# Substitutions in a minibinder against a sugar-phosphatase

The target is a sugar-phosphatase from Actinomycetes.

Target sequence: MVRIPVEGVLFDCDGVLVDSLESAARAWGIWAARWAPAFDFRRDIVHGVRAVDTVRSLVAADDVERANAELERLEVEHVDGTRAIPGAVELTDALPQGLWTVVTSGARELAARRLASAGVARPDGIVAAEDVARGKPDPEPYRRGAELIERDPARCVVFEDAPAGIAAARAAGVGTVIGVGLPAGAGSPDLLVADLRAVSWVDGALVVAPLEPAPAA

Starting binder sequence: GLFIKMKPLFDEADKELKEHLEKNGLDAEKVFEKVLKIIKDKMKKAKKVDKNLSEEDKVWIELALWSLVQEILEDDPELYLEVELKYGKAIH

The two are predicted to dock like this:
Amino acid sequence: MVRIPVEGVLFDCDGVLVDSLESAARAWGIWAARWAPAFDFRRDIVHGVRAVDTVRSLVAADDVERANAELERLEVEHVDGTRAIPGAVELTDALPQGLWTVVTSGARELAARRLASAGVARPDGIVAAEDVARGKPDPEPYRRGAELIERDPARCVVFEDAPAGIAAARAAGVGTVIGVGLPAGAGSPDLLVADLRAVSWVDGALVVAPLEPAPAA
Amino acid sequence: GLFIKMKPLFDEADKELKEHLEKNGLDAEKVFEKVLKIIKDKMKKAKKVDKNLSEEDKVWIELALWSLVQEILEDDPELYLEVELKYGKAIH
């Protein structure tokens, strides 16, 4: 168990609070069939970056706006069945109001719908794709998140599932980065958990039961 | 865009890692060494494919290569974790 006194908590949304991989794969599969048939979502997606940044890498410049609008529509249409990451509801319910917010590469409407489908009560304000000039791995999203809750990034903890988001948090000067899910380990977080059941809020601190490497066979 | 330009390198990386696993199995040290070699090789080739890559483009390409590694290893999470930890130490 690791005890982390914190002044602020900044959560990524997808893969941290909500399990959206399957619904995203459906939306992107339909989208790619029309716009970028060579793109295989499961293999090729760079997790943690804004959808528009991925679309820009895939289509001609003149098509970006229209292609991205169609992707956003498809993602919202496929939101059904999005569930909470285990422990997400319990942890966010336990955290004091004003201590935490969500910093997502997703569009505001998509994030709101995913959180609602998962039963995660979001704070009054979040940082969404529309709020930043540059998305993850740029530090802007996490700097904005810290500003939103009025905390020094150096005294915040970030929860992230993607190397791009971990890089963003590091560049923003975040004090501690906790990776959620084994794939997050590729970003070299300070601590790694399988999901948020490993995290609780006790007496003004996060209490974390991090993953240990498997013993040699 | 950048993905289309780099796709041949991603296809090569995918094939090379899958062939290594099929031929050599799942020894974590050997898989780590192969992953490191693949990523270094493809990053070097990417700079030859486009000599005007920004630092942001290079970060994006490396993240894309790692996403591919993650997908290939997703069914063996303990192996993936060990490879991740070794890779993080090697690049830091």

All structures here are modeled, and every statement about binding is a prediction drawn from them, not a measurement.

## Design 1: p.Glu71Tyr

The starting binder is the first baseline. Its Glu71, in helix 3, lies against the target's Arg42 and Arg43. With tyrosine in its place, computed binding goes up sharply.

Tyr71 touches the same arginines, so the gain probably reflects better packing: an aromatic ring offers a broad face to their long side chains and may add cation–π attraction. This design becomes the baseline.

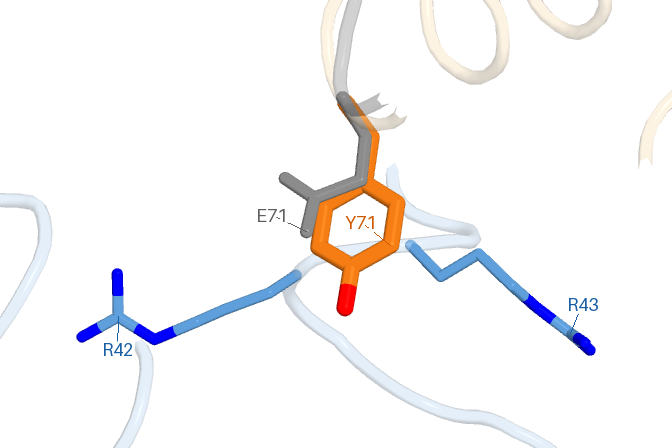
The p.Glu71Tyr substitution, with the old side chain in gray, the new one in orange, and target residues Arg42 and Arg43 in blue. In every panel, a dashed line is a polar contact in that particular model; the description keeps to bonds found in a majority of the models.

## Design 2: p.Gly1Met

The binder's N-terminal Gly1 only grazes Arg56 and Ser57 of the target. The methionine design is predicted to bind more tightly.

Met1 forms a backbone-to-backbone hydrogen bond with target Arg56 and rests against target Val59 and Ala60. Its flexible, nonpolar side chain likely covers hydrophobic surface that glycine cannot reach. The substitution joins Tyr71 in the baseline.

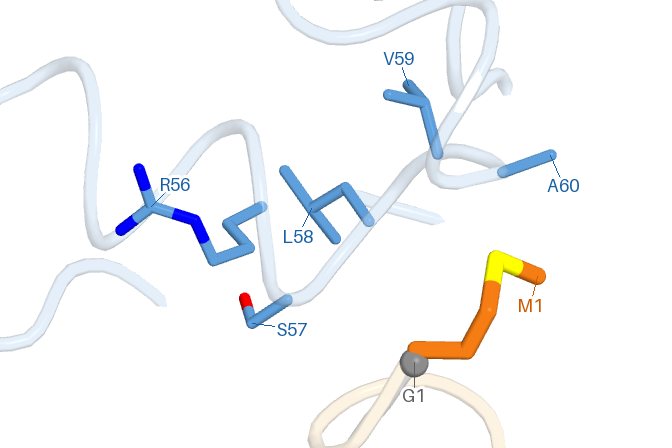
The p.Gly1Met substitution beside target residues Arg56 through Ala60.

## Design 3: p.Phe3Tyr

Phe3, in binder helix 1, nestles among the target's Phe39, Asp44, Ser57 and Leu58, and its backbone hydrogen-bonds to that of Ser57. When tyrosine replaces it, computed binding goes down.

Tyr3 gains hydrogen bonds to target Arg43 and Asp44 but loses contact with Phe39. Elsewhere, binder Leu85 meets target Pro215. Accommodating the hydroxyl may draw the ring away from its aromatic partner, a cost the new bonds apparently do not repay. The baseline keeps Phe3.

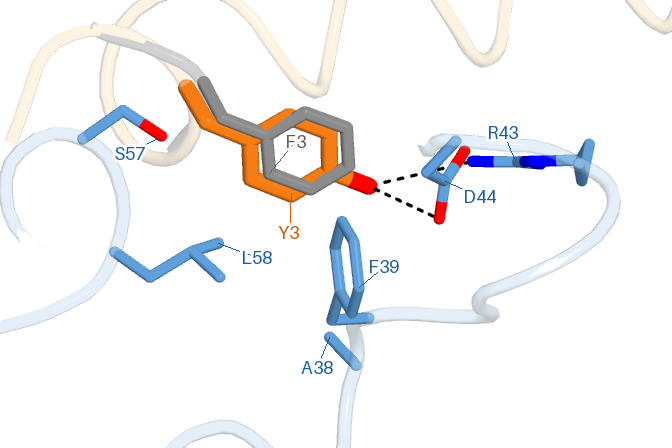
The p.Phe3Tyr substitution among target residues Ala38, Phe39, Arg43, Asp44, Ser57 and Leu58.

## Design 4: p.Phe3Val

Valine now replaces the same binder ring, which spans the target from Phe39 and Asp44 to Ser57 and Leu58. The substitution is computed to be strongly unfavorable.

Val3 retains the contacts with Ser57 and Leu58 but reaches neither Phe39 nor Asp44. This short, branched side chain probably leaves the site underfilled. New contacts from binder Met1 to target Ser57, and from binder Trp60 to target Val49 and Asp53, do not compensate, and the baseline stands.

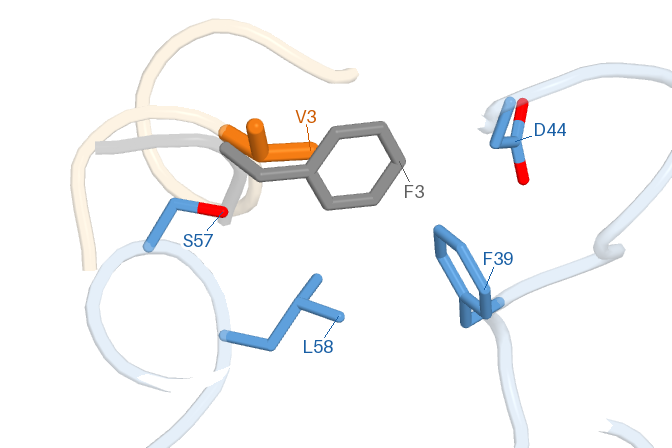
The p.Phe3Val substitution with target residues Phe39, Asp44, Ser57 and Leu58.

## Design 5: p.Met1Asp

The baseline's Met1 covers target Val59 and Ala60 and bonds to the backbone of target Arg56. With aspartate here, the binder is predicted to bind more weakly.

Asp1 makes backbone hydrogen bonds with the target's Arg56 and Ser57, but the packing against Val59 and Ala60 disappears. Binder Glu84 also loses its packing against target Gly185 and its hydrogen bond to target Ala186. Together with the glycine comparison, this suggests that nonpolar contact is what matters at position 1. Met1 stays.

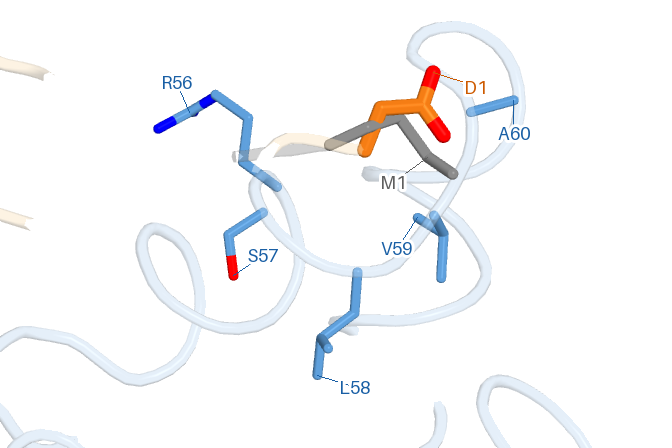
The p.Met1Asp substitution alongside target residues Arg56 through Ala60.

## Design 6: p.Ile4His

Ile4, in binder helix 1, leans on the target's Leu58. Histidine leaves computed binding essentially unchanged.

His4 still touches Leu58 and adds a hydrogen bond to its backbone. Such a bond may bring little net benefit, because both partners must give up bonds to water. The baseline retains isoleucine.

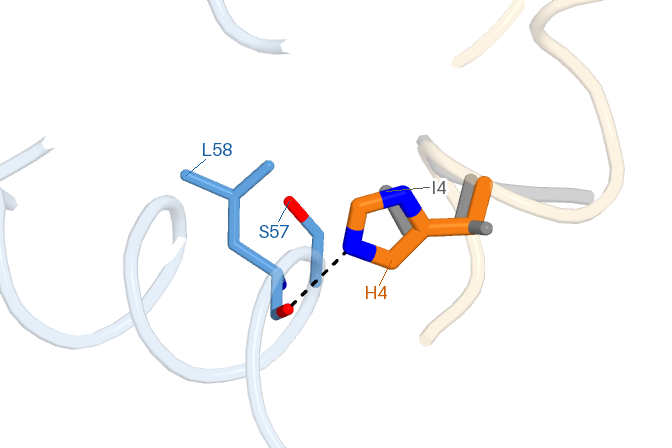
The p.Ile4His substitution near target residues Ser57 and Leu58.

## Design 7: p.Phe3Leu

Leucine, nonpolar and larger than valine, replaces binder Phe3 at its site among target Phe39, Asp44, Ser57 and Leu58. Computed binding goes down steeply.

Of those partners, Leu3 keeps only Ser57, and binder Met1 and Trp60 pick up the same contacts as in the valine design. Hydrophobicity alone seems insufficient. Tyrosine, valine and leucine all lose target Phe39, suggesting that the site suits a flat ring with no polar tip. Phe3 remains in the baseline.

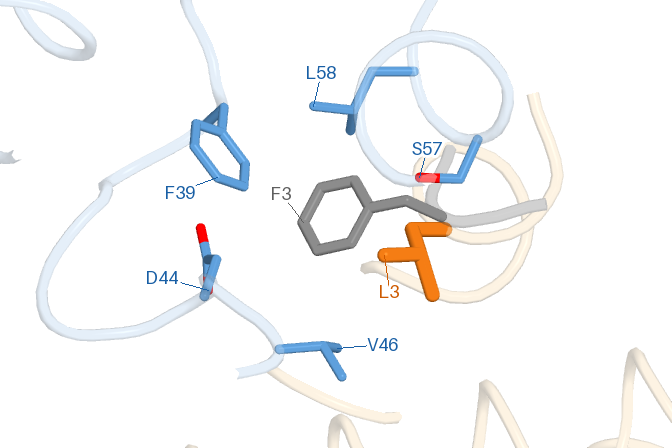
The p.Phe3Leu substitution with target residues Phe39, Asp44, Val46, Ser57 and Leu58.

## Design 8: p.Ile4Trp

Binder Ile4, whose partner is target Leu58, gives way to the much larger tryptophan. The design is predicted to bind about as tightly as the baseline.

Trp4 spreads over the target's Ala36, Ala38, Phe39 and Leu58 and hydrogen-bonds to the Leu58 backbone. Binder Met1 gains contact with that leucine, and binder Ser67 bonds to the backbone of target His47. However, Met1 loses its bond to target Arg56, while binder Lys7 and Leu63 part from target Ala38 and Val46, respectively. Gains and losses plausibly cancel, and tryptophan is not carried forward.

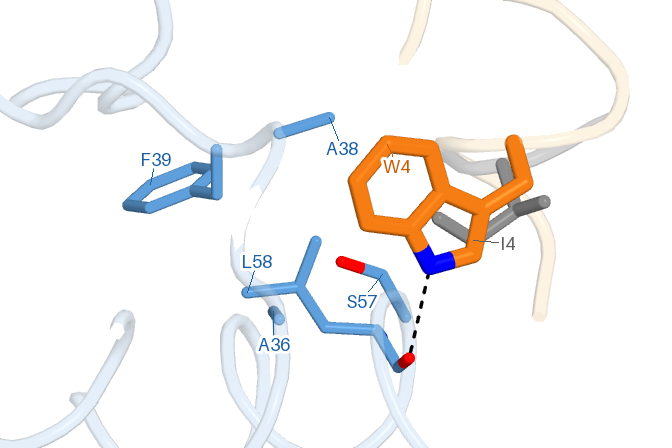
The p.Ile4Trp substitution among target residues Ala36, Ala38, Phe39, Ser57 and Leu58.

## Design 9: p.Trp60Phe

In binder helix 3, Trp60 sits against the target's Val46 and Ser57. Exchanging it for phenylalanine is computed to be neutral.

Phe60 reaches the same residues, so the smaller ring appears sufficient. The salt bridge between binder Asp11 and target Arg43 is lost without an evident net cost. The baseline keeps Trp60.

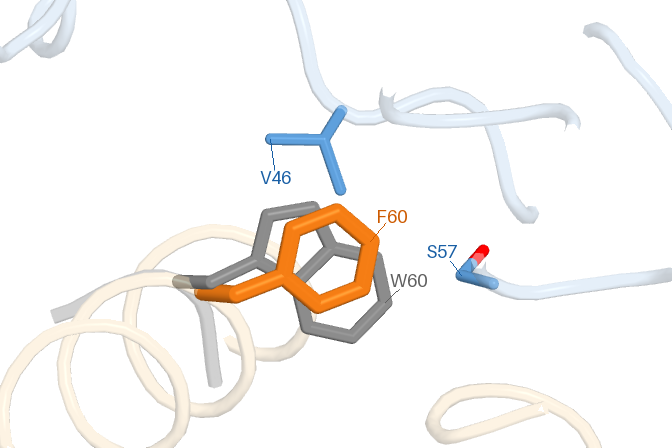
The p.Trp60Phe substitution beside target residues Val46 and Ser57.

## Design 10: p.Glu84Ala

Glu84, in binder helix 4, lies against target Gly185 and Ala186 and hydrogen-bonds to their backbone. When it is trimmed to alanine, computed binding goes up.

Ala84 loses those bonds and touches only Ala186. Binder Leu85 now meets Gly185 and binder His92 reaches target Ser188, although binder Pro77 leaves target Leu182. A small, helix-favoring residue may let this end of the binder settle closer while avoiding the cost of stripping water from a carboxylate. Ala84 joins Met1 and Tyr71 in the baseline.

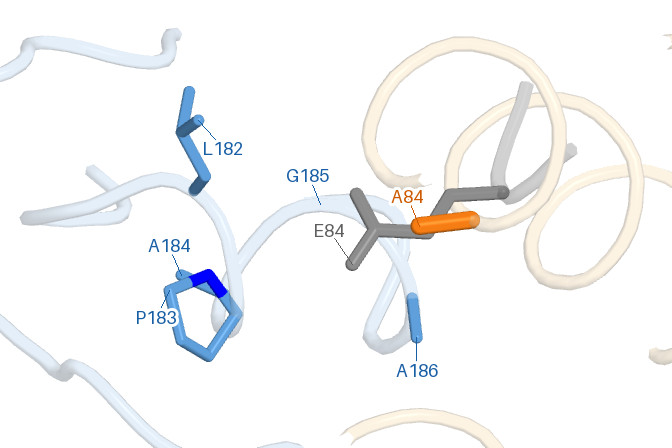
The p.Glu84Ala substitution next to target residues Leu182 through Ala186.

## Design 11: p.Glu56Lys

Glu56, in binder helix 3, forms a salt bridge with target Arg134. Reversing its charge with lysine makes no appreciable difference to predicted binding.

Lys56 has no persistent partner on the target. The original bridge is probably exposed to water and worth little, and a flexible lysine can turn away from the arginine. Glu56 is retained.

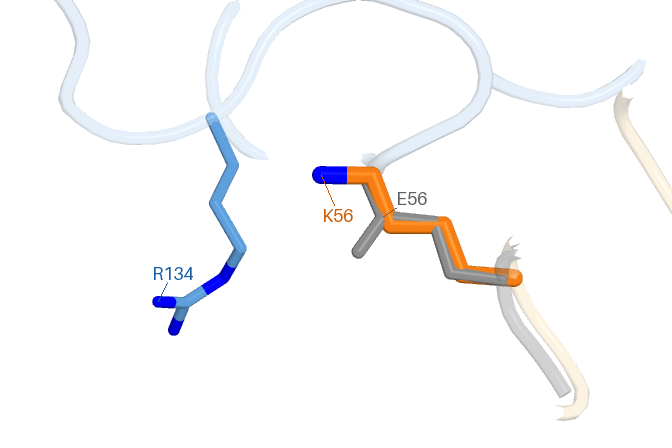
The p.Glu56Lys substitution with target residue Arg134.

## Design 12: p.Leu63Tyr

Leu63, also in binder helix 3, contacts the target's Val46 and Ala164. With tyrosine here, computed binding holds steady.

Tyr63 keeps Ala164 but exchanges Val46 for target Pro137 and Pro163. Aromatic rings pack well against proline, so one nonpolar contact likely stands in for another. The baseline is unchanged.

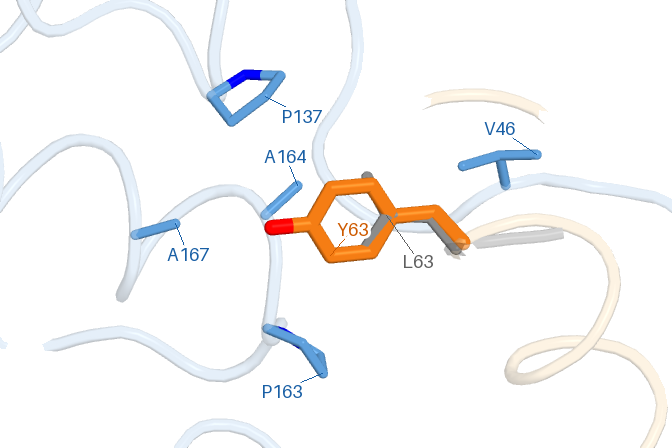
The p.Leu63Tyr substitution among target residues Val46, Pro137, Pro163, Ala164 and Ala167.

## Design 13: p.Leu81Pro

Leu81, in binder helix 4, rests on target Leu182. The proline design is predicted to bind much as the baseline does.

Pro81 still touches Leu182, but binder Tyr80 loses both its contact with that leucine and its hydrogen bond to the backbone of target Pro183. Proline also tends to distort helices, and the contacts do not explain why no penalty appears. Leu81 stays.

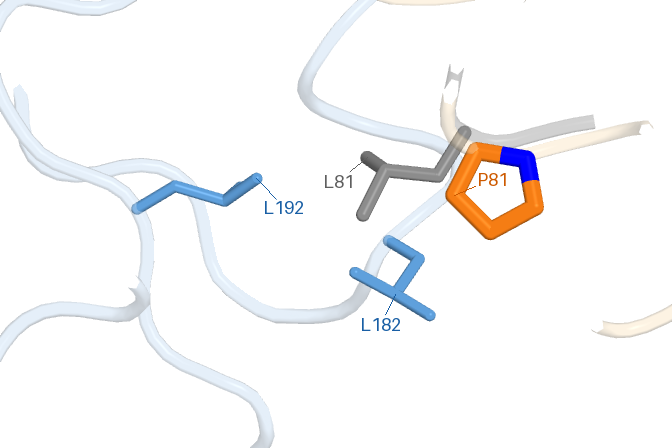
The p.Leu81Pro substitution near target residues Leu182 and Leu192.

## Design 14: p.Val49Ile

The binder's Val49, in helix 2, makes no lasting contact with the target. Lengthening it to isoleucine leaves computed binding about level.

Ile49 likewise finds no partner, presumably because it lies outside the interface. The substitution is not kept.

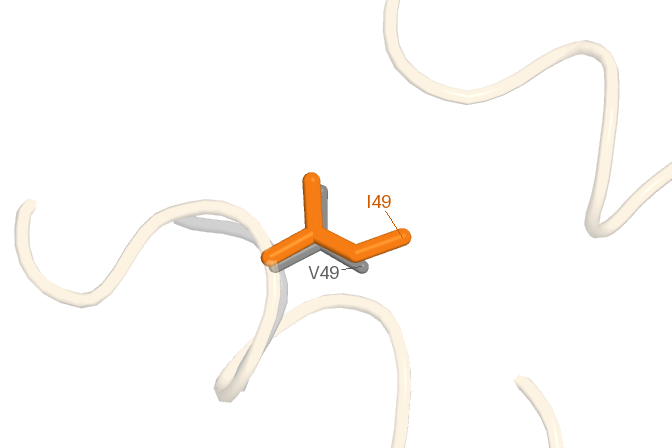
The p.Val49Ile substitution, with no target residue near enough to be shown.

## Design 15: p.Asp14Glu

Asp14, in binder helix 1, pairs with target Arg43 in a salt bridge. The longer glutamate is computed to be neither favorable nor unfavorable.

Glu14 preserves the bridge, while binder Asp11 loses its own to the same arginine. As in design 9, an acidic partner at position 14 may be enough for Arg43. The baseline keeps Asp14.

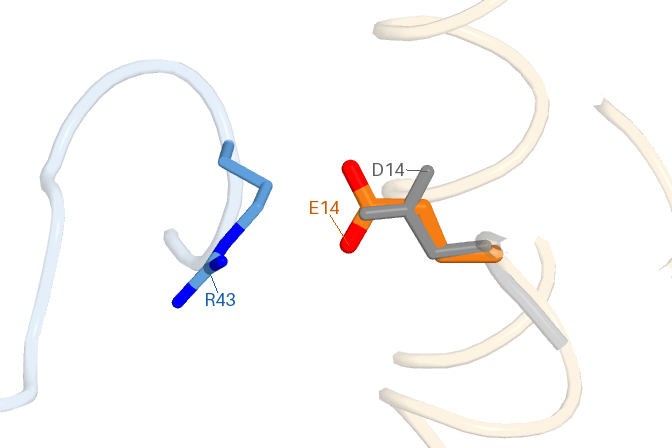
The p.Asp14Glu substitution with target residue Arg43.

## The final binder

Design 10 is the best of the series. It combines p.Gly1Met, p.Glu71Tyr and p.Glu84Ala, and is predicted to bind far more tightly than the starting binder, through a confidently modeled interface.

Final binder sequence: MLFIKMKPLFDEADKELKEHLEKNGLDAEKVFEKVLKIIKDKMKKAKKVDKNLSEEDKVWIELALWSLVQYILEDDPELYLEVALKYGKAIH

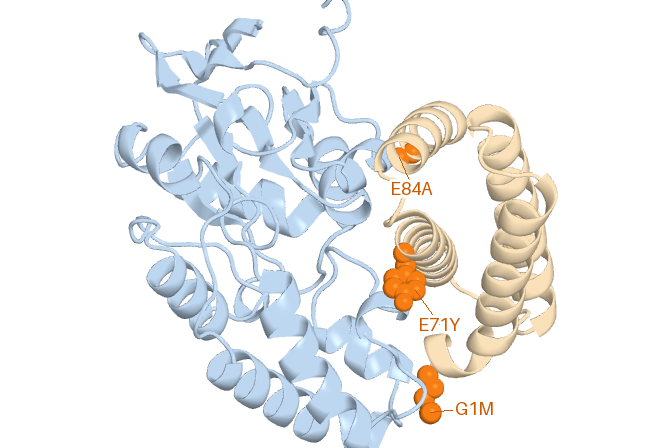
The whole final complex, with the target in pale blue, the binder in pale orange, and side chains that differ from the start as orange spheres.

## What this target wants from a binder

The predictions favor well-fitted packing at four binder positions. Position 3 calls for phenylalanine, spanning target Phe39, Asp44, Ser57 and Leu58. Position 71 does much better with tyrosine than glutamate against target Arg42 and Arg43. Position 1 benefits from a long nonpolar side chain over target Val59 and Ala60, and position 84 from a small one against target Ala186.

Binder positions 4, 60, 63 and 81 supply further packing but tolerate the replacements tried. Among the modeled salt bridges, the one to target Arg134 appears dispensable, as does that from binder Asp11 to target Arg43 while position 14 remains acidic.

The predictions argue against aliphatic or hydroxyl-bearing replacements for binder Phe3, glycine or aspartate at position 1, and glutamate at positions 71 and 84. They also discourage trading nonpolar contact for extra hydrogen bonds, an exchange that accompanies weaker computed binding at both positions 1 and 3.